# Designing a minibinder for a NERD domain-containing protein

The target is a NERD domain-containing protein from Planococcaceae.

Target sequence: MPEHHPQRQFLQVELYRSAAGERGETRLARKLVEFSPEENYRFLQNVCLSLGEWKIQIDGLLLTERGAIIVESKNISGQLYFDHQTGEFARTDIEGQRTVMEDPTIQLNKNIRFLTKFFKMNKIQLPIKGIVVFTSKQCEFITKPQNSVVCKTYQLIDHLFHILNSFPDMNTQPNLSKIDKLLQKHQTPYKRLPLCQLYTIAFAELKPGIFCASCKNHRMFRKYRCGWMCELCQTVDLHAFETTVQEYFSLVHTQLSNKQLRQFCNIDSPFVASRLLSTFDFEIAGALRNRTYQLKNKD

Starting binder: SEMKMYQEFKALIARLIIPTEDKIKATEQYLKGVQYMIKEVKYDSDEDDEVDKRMLREFKEIEKQAKELLKDLREELEEEKAQ

The two are predicted to dock like this:
Amino acid sequence: MPEHHPQRQFLQVELYRSAAGERGETRLARKLVEFSPEENYRFLQNVCLSLGEWKIQIDGLLLTERGAIIVESKNISGQLYFDHQTGEFARTDIEGQRTVMEDPTIQLNKNIRFLTKFFKMNKIQLPIKGIVVFTSKQCEFITKPQNSVVCKTYQLIDHLFHILNSFPDMNTQPNLSKIDKLLQKHQTPYKRLPLCQLYTIAFAELKPGIFCASCKNHRMFRKYRCGWMCELCQTVDLHAFETTVQEYFSLVHTQLSNKQLRQFCNIDSPFVASRLLSTFDFEIAGALRNRTYQLKNKD
Amino acid sequence: SEMKMYQEFKALIARLIIPTEDKIKATEQYLKGVQYMIKEVKYDSDEDDEVDKRMLREFKEIEKQAKELLKDLREELEEEKAQ
Repeated sequence: MPEHHPQRQFLQVELYRSAAGERGETRLARKLVEFSPEENYRFLQNVCLSLGEWKIQIDGLLLTERGAIIVESKNISGQLYFDHQTGEFARTDIEGQRTVMEDPTIQLNKNIRFLTKFFKMNKIQLPIKGIVVFTSKQCEFITKPQNSVVCKTYQLIDHLFHILNSFPDMNTQPNLSKIDKLLQKHQTPYKRLPLCQLYTIAFAELKPGIFCASCKNHRMFRKYRCGWMCELCQTVDLHAFETTVQEYFSLVHTQLSNKQLRQFCNIDSPFVASRLLSTFDFEIAGALRNRTYQLKNKD
Repeated sequence: SEMKMYQEFKALIARLIIPTEDKIKATEQYLKGVQYMIKEVKYDSDEDDEVDKRMLREFKEIEKQAKELLKDLREELEEEKAQ
């Protein structure tokens, strides 16, 4: 495999983003306990929607009788720089490393545009506004954001009431239950790209086979009444196929065909591959020669 | 979960048709990233937050397992040199 400098930074970014996302969501939800407007409202987290190929993920969505508020959380520690002349957003982390990052208001504005279009297409008349909340306790704004749509967690409740009061008067009250049900019906689960796509690794760079968990030999074979047996150390693994299928979806692609299974598992017979595919509870799409298999949605 | 991300990385390392030296380098980078996350979680910690506690436990376990993987890869490299 060639050395990939962007891939090295990507590994650190992926670890940070995963942890920061979950931590931010928890801190946001905990703070919103203090949000007690005198009207009905609903708080939805991790709202994933699509319009054709256009997909978004919204960290938090407040549905109120006066409007919807998108709440994007950023759990980013360290020293933050907002450069008004260049539009750059930069961070100096706990190790003193400086990185330039996308201004979080760009993502917020994209999500507002998406949801505006989504509501229009579904005949929902509810104005939409948004805010970015920095949830890290160790976040310092070295240069201040000029935009009132950016705040720290301790400022959130006051900003939310300001936004709420800025919505125009409504002729009729929206049906929040109906909107909530509509959003739940149209949920499109977010799935991270397979690692080989993220790292630009070709399928041919992967060793095919069903691997032994004990000795790492790649030639496990099916043995009658025993499941899978390692060719080298003779360890038996009843779940080797299931493990290998999960590896395919993690590494290669979100869809699996009979041919791809044969290539990934080093299986010659389409008939054998077809039988193996029938032993796993897939979501199946397409007709015979276009048939594909994918993991079922967990929600 | 953070452990699932590590298991995916470990599976990739096992299957990649690249020199063992390059697998070692990739695993060292992953380990450095995990050690950074341990520092970050501690730095921005809320001791009563269950998510923070769980993440710290998971990253420490991943650190242990990544060190074991790195040891295994280094042993594999030495066996290759002996042949």

All structures and binding changes here are computational predictions, not experimental observations.

## Mutant 1

Suppose we can afford only mutants that improve binding. Does changing the binder's arginine 54 to lysine qualify?

Prediction: It doesn't; binding is flat.

Arg54, in helix 3, forms a salt bridge with target Glu22, while the shorter lysine finds no lasting partner. That bridge seems dispensable. The template, our best design so far, remains the starting binder.

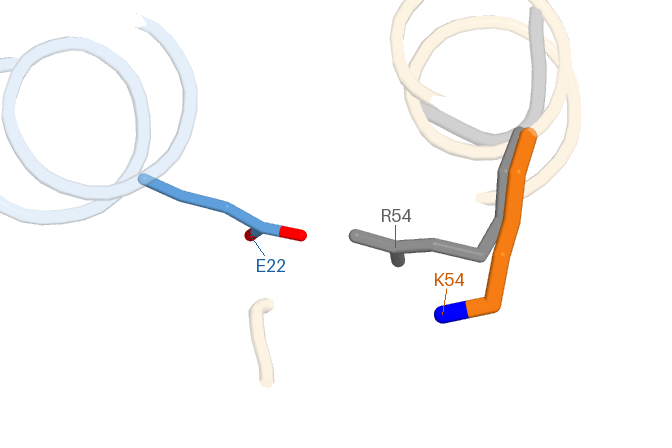
Arginine 54 to lysine near target Glu22, with the old side chain gray, the new one orange and the target blue. Throughout, dashed lines are the polar contacts of just the one model drawn; the text follows the consensus of the predictions, so the two can differ.

## Mutant 2

Does tyrosine 30 to phenylalanine gain or lose affinity compared with the template?

Prediction: It gains affinity.

Tyr30, in helix 2, rests against target Leu11 and Leu15. Phenylalanine only brushes them, but binder Phe9, Leu12 and Leu16 now meet target Phe10. Removing the hydroxyl may let this hydrophobic cluster settle together. This mutant becomes the template.

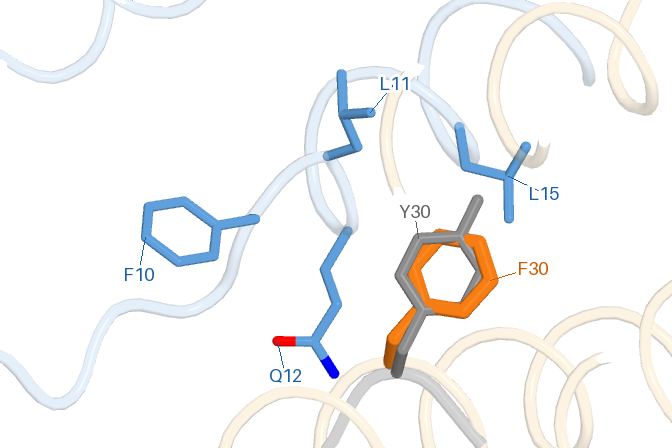
Tyrosine 30 to phenylalanine beside target Phe10, Leu11, Gln12 and Leu15.

## Mutant 3

After glutamate 40 to tyrosine, does the binder attach better than before?

Prediction: No, about as before.

Glu40, in helix 2, hydrogen-bonds to target Ser77 and pairs with target Arg91. Tyrosine instead lies against target Tyr16 and hydrogen-bonds to target Asn75, apparently an even trade. We keep glutamate.

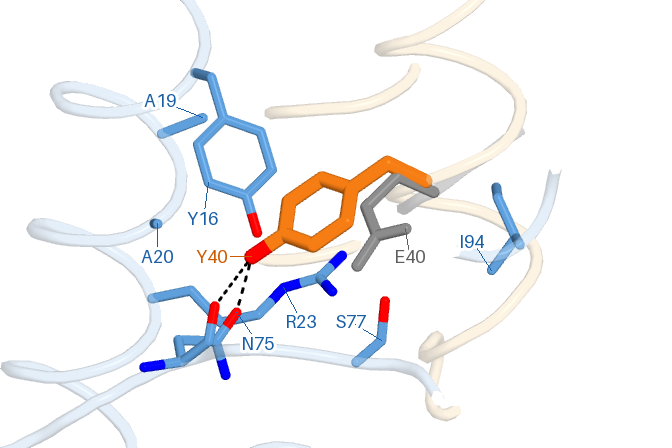
Glutamate 40 to tyrosine near target Tyr16, Asn75 and Ser77.

## Mutant 4

Do glutamate 8 to lysine, phenylalanine 30 to isoleucine and aspartate 72 to glutamate together improve recognition of the target?

Prediction: No, recognition worsens.

In helix 1, Lys8 gives up glutamate's salt bridge to target Arg192 and hydrogen bond to target Ser250. Ile30 touches target Leu11, but the cluster around target Phe10 comes apart. Position 72 grazes target Lys216 either way. Either loss could explain the decline, and the template stays.

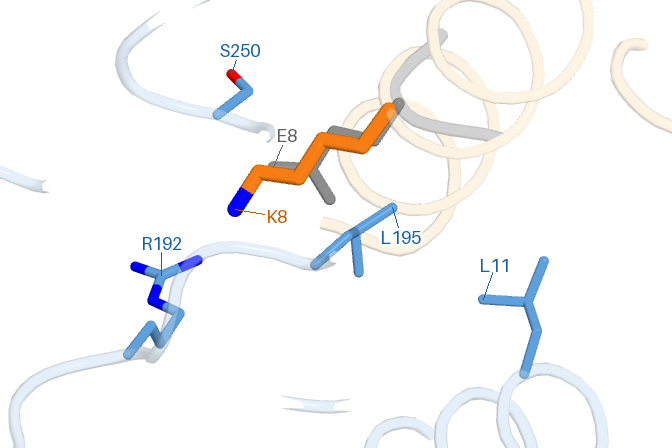
Glutamate 8 to lysine near target Arg192, Leu195 and Ser250.

## Mutant 5

Better, worse or tie: how would you tag aspartate 22 to leucine, glutamine 29 to arginine and arginine 54 to glutamate, combined?

Prediction: Tie.

In helix 2, Leu22 settles against target Pro6, while Arg29 exchanges hydrogen bonds to target Gln9 and Gln12 for contact with target Gln7. Position 54 again loses its salt bridge without evident cost. Nothing carries forward.

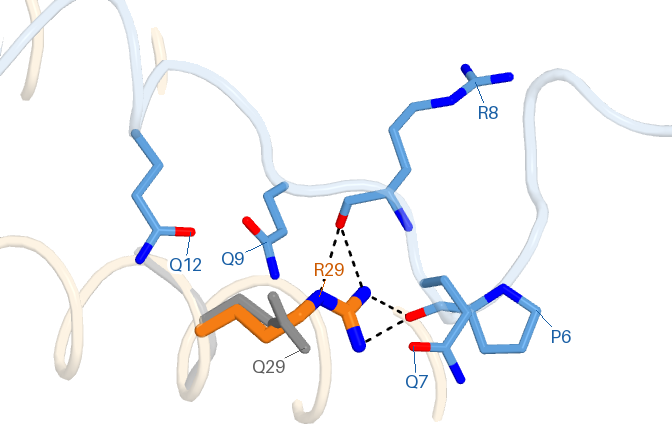
Glutamine 29 to arginine near target Gln7, Gln9 and Gln12.

## Mutant 6

If we built a mutant with lysine 10 to glutamate, glutamine 29 to histidine and valine 51 to histidine, would it beat the template?

Prediction: Probably not; they would be even.

Glu10 adds a salt bridge to target Lys216, and His29 keeps the backbone hydrogen bond to target Gln12. His51 retains valine's contacts with target Glu22 and Thr26 and hydrogen-bonds to the former. The contacts don't explain why these additions bring no gain. The template stands.

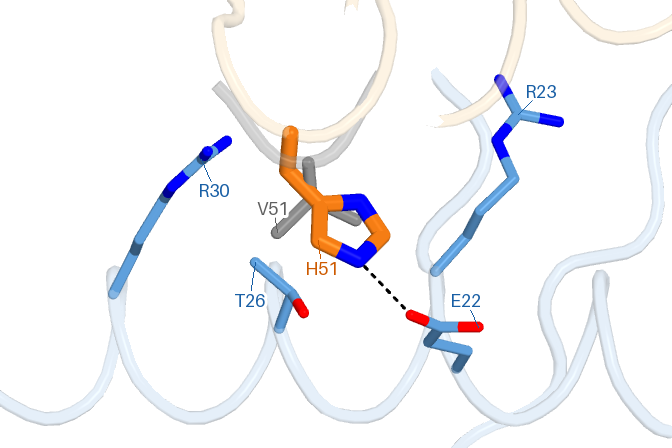
Valine 51 to histidine beside target Glu22, Arg23 and Thr26.

## Mutant 7

If only improved binding earns a place, does valine 41 to methionine earn one?

Prediction: It doesn't; binding is level.

Both side chains lean from helix 2 onto target Arg23, so methionine's extra length seems to offer little. Valine stays.

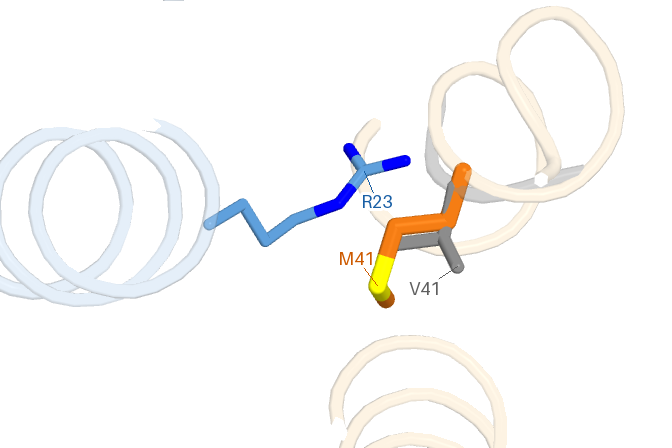
Valine 41 to methionine beside target Arg23.

## Mutant 8

Is affinity gained or lost with alanine 11 to glutamate, lysine 25 to leucine and aspartate 52 to lysine?

Prediction: It is lost, by a large margin.

Where the small Ala11 met target Glu247, Glu11 brings negative charges together. In helix 3, Lys52 forfeits aspartate's salt bridges to target Arg23 and Arg27. Position 25 had little contact to lose, but packing around target Phe10 thins. The charge mismatches are plausible causes, though neither is tested alone. We keep the template.

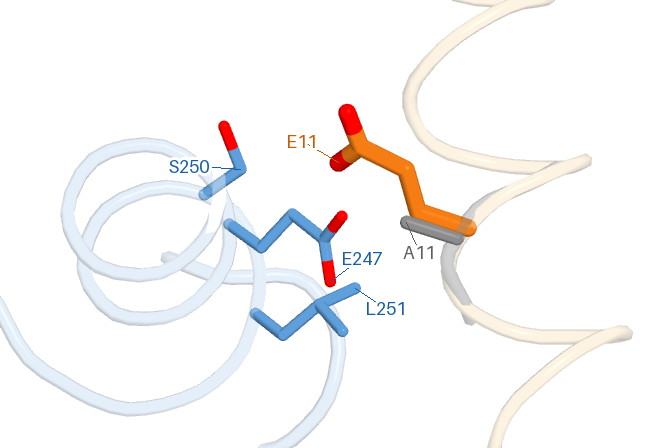
Alanine 11 to glutamate near target Glu247, Ser250 and Leu251.

## Mutant 9

With methionine 5 to isoleucine, methionine 37 to valine and valine 51 to histidine, does the binder attach better?

Prediction: Yes, it attaches better.

In helix 1, Met5 touched target Glu14 and Leu15; Ile5 meets target Leu11 and Leu15, a more hydrophobic pair. Val37 preserves contact with target Tyr16, and His51 hydrogen-bonds to target Glu22 and Thr26. Binder Glu2 also gains hydrogen bonds to target Ser18 and Ala19.

His51 appeared earlier in a tie, and no single replacement can claim the credit. All three enter the template.

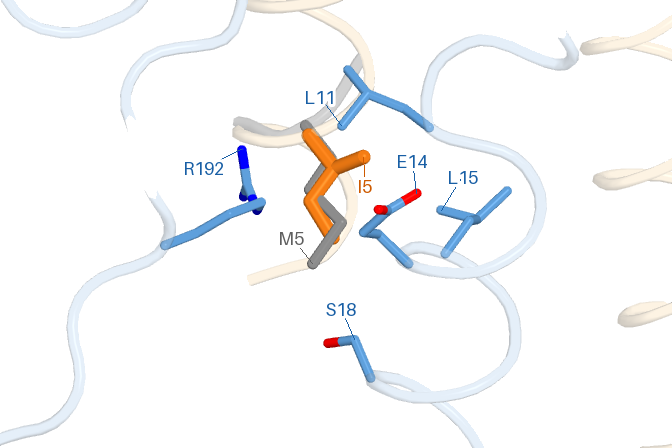
Methionine 5 to isoleucine near target Leu11, Glu14 and Leu15.

## Mutant 10

Does glutamine 29 to methionine improve recognition?

Prediction: No, recognition is unaffected.

Methionine adds contact with target Gln9 and keeps the backbone hydrogen bond to target Gln12. Given the earlier ties involving arginine and histidine, this position appears tolerant. Glutamine remains.

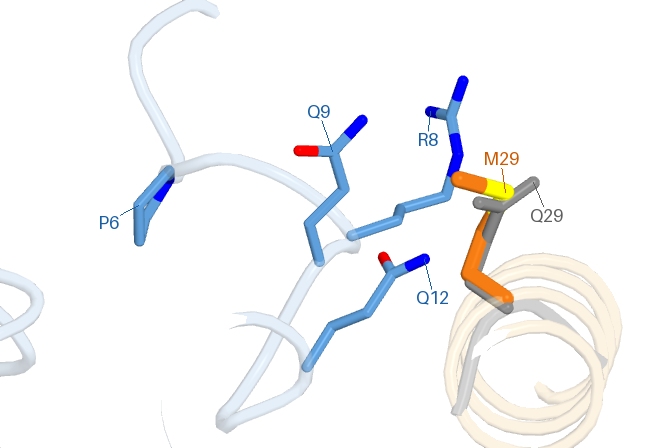
Glutamine 29 to methionine near target Gln9 and Gln12.

## Mutant 11

Which label fits lysine 25 to glutamate: better, worse or tie?

Prediction: Tie.

Lys25, in helix 2, has no stable partner. Glutamate reaches target Arg8 but forms no salt bridge, which may be why the opposite charges bring no benefit. The template is unchanged.

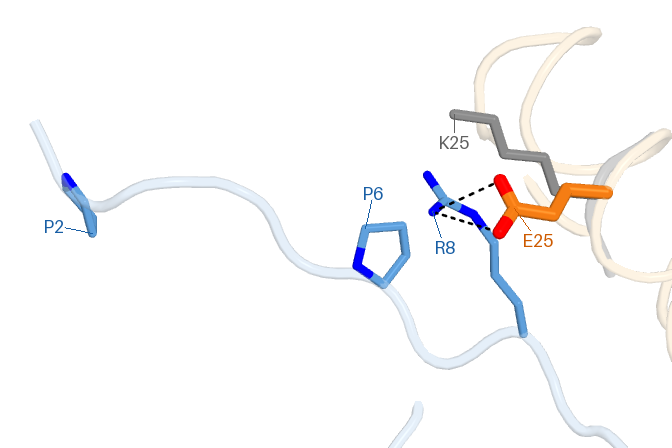
Lysine 25 to glutamate near target Pro2, Pro6 and Arg8.

## Mutant 12

Would a binder built with glutamate 21 to tyrosine, glutamate 40 to isoleucine and aspartate 44 to tryptophan outperform the template?

Prediction: Probably not; it would fall short.

The binder's loop residue Asp44 bridges target Arg23 and Arg27 and hydrogen-bonds along target Ser136 to Gln138. Tryptophan spreads over target Tyr16, Ala19 and Ala20 but loses most of that network. Ile40 drops the links to target Ser77 and Arg91, while position 21 stays out of contact. The new packing probably cannot repay the polar losses. We keep none of these.

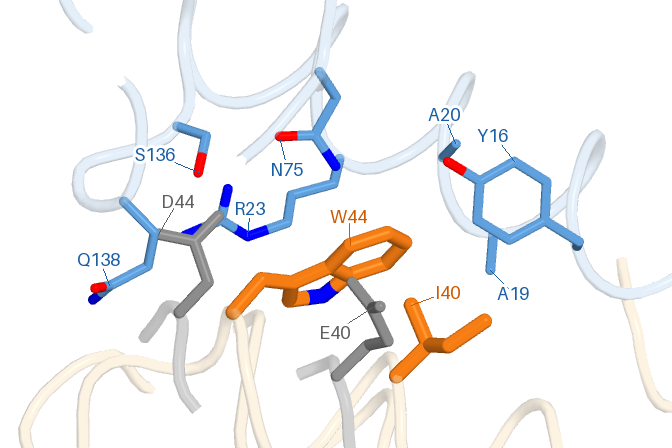
Aspartate 44 to tryptophan and glutamate 40 to isoleucine near target Tyr16, Arg23 and Ser136.

## Mutant 13

If we pay only for stronger binding, do alanine 14 to isoleucine, isoleucine 18 to methionine and aspartate 49 to glutamate qualify together?

Prediction: They don't; binding is flat.

Ile14 touches target Phe211, as alanine did, and Met18 loses contact with target His5. In the loop before helix 3, the longer Glu49 bridges target Arg27 as well as Arg30. Gains and losses may cancel, and the template stays.

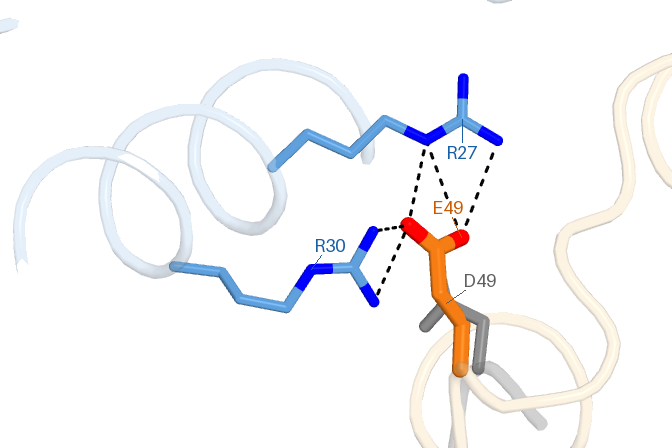
Aspartate 49 to glutamate beside target Arg27 and Arg30.

## Mutant 14

Does affinity rise or fall with alanine 11 to isoleucine, arginine 15 to methionine and histidine 51 to glutamine?

Prediction: Neither; affinity is conserved.

At the end of helix 1, Met15 loses arginine's salt bridge to target Glu247 but keeps the backbone bond to target Lys207 and contact with target Phe211 and Phe264. Both it and Ile11 reach target Leu251, perhaps compensating. Gln51 still hydrogen-bonds to target Glu22 and Thr26. Nothing is adopted.

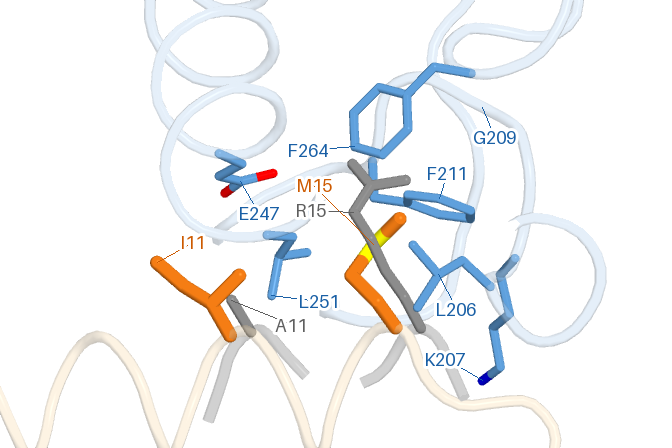
Arginine 15 to methionine and alanine 11 to isoleucine near target Phe211, Glu247, Leu251 and Phe264.

## Mutant 15

After leucine 12 to phenylalanine, lysine 39 to asparagine and aspartate 44 to lysine, does the binder hold on better?

Prediction: No, it holds on far less well.

Lys44 loses aspartate's network and puts positive charge beside target Arg23 and Lys74. Asn39 lets go of target Ile94, and Phe12 exchanges target Phe10 for Tyr199. Repulsion could explain why this mutant fares worse than the one carrying Trp44, although the accompanying replacements differ. The template remains.

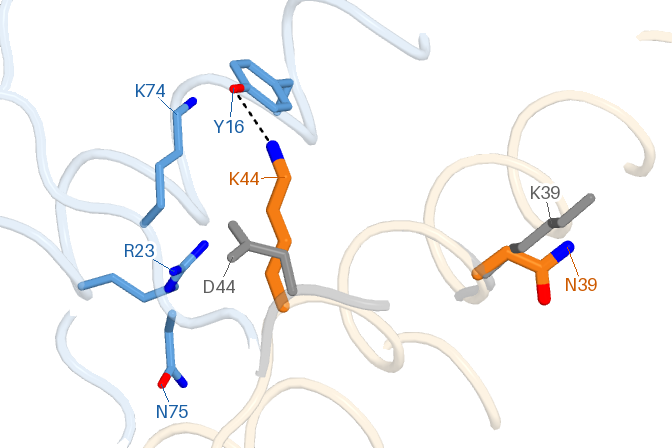
Aspartate 44 to lysine and lysine 39 to asparagine near target Tyr16, Arg23 and Lys74, with the old binder overlaid on the new pose.

## Mutant 16

Does combining arginine 15 to lysine, isoleucine 18 to phenylalanine and aspartate 49 to serine improve recognition?

Prediction: No, recognition is about the same.

Lys15, like methionine, retains contact with target Lys207, Phe211 and Phe264 without the salt bridge. Phe18 leaves target His5 and only skims the surface. Ser49 loses the bridge to target Arg30, but binder Asp46 takes it up, possibly cushioning the loss. We retain the template.

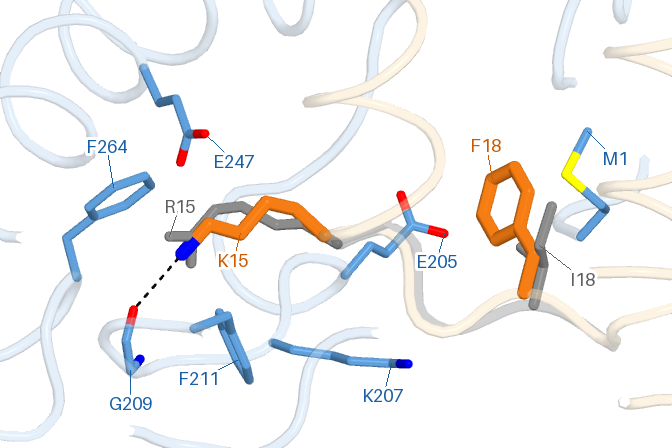
Arginine 15 to lysine and isoleucine 18 to phenylalanine near target Glu205, Lys207, Phe211 and Phe264.

## What does this target want from a binder?

The best design is mutant 9, predicted to bind far better than the start. It carries methionine 5 to isoleucine, tyrosine 30 to phenylalanine, methionine 37 to valine and valine 51 to histidine.

Final binder: SEMKIYQEFKALIARLIIPTEDKIKATEQFLKGVQYVIKEVKYDSDEDDEHDKRMLREFKEIEKQAKELLKDLREELEEEKAQ

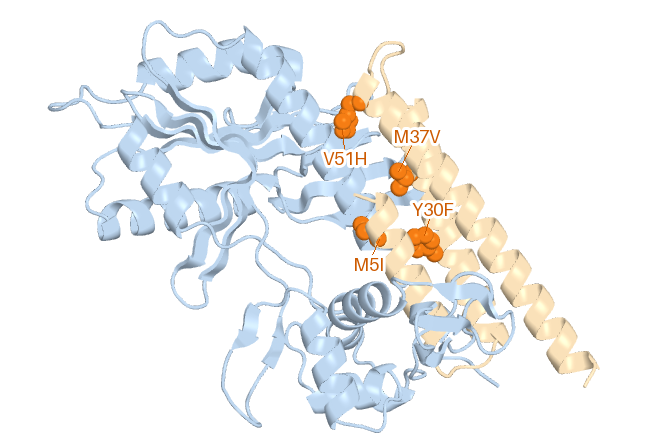
The final complex, with the target pale blue, the binder pale orange and side chains that differ from the start as orange spheres.

The predictions favor hydrophobic side chains against target Phe10, Leu11 and Leu15, supplied by binder Ile5, Phe9, Leu12, Leu16 and Phe30. Only Phe30 shows a benefit in isolation. They also favor acids at binder positions 44 and 52, facing target Arg23 and Arg27, and probably at position 8, facing target Arg192, though this evidence comes from combined replacements.

Binder position 15 appears to suit a long side chain reaching target Phe211 and Phe264, charged or not, and position 51 accepts histidine or glutamine as a hydrogen-bonding partner. Positions 29, 41, 49 and 54 look tolerant.

The predictions argue against positive charge beside target Arg23 and Arg27, a bulky substitute for binder Asp44, an acid facing target Glu247, and replacements that loosen the cluster around target Phe10.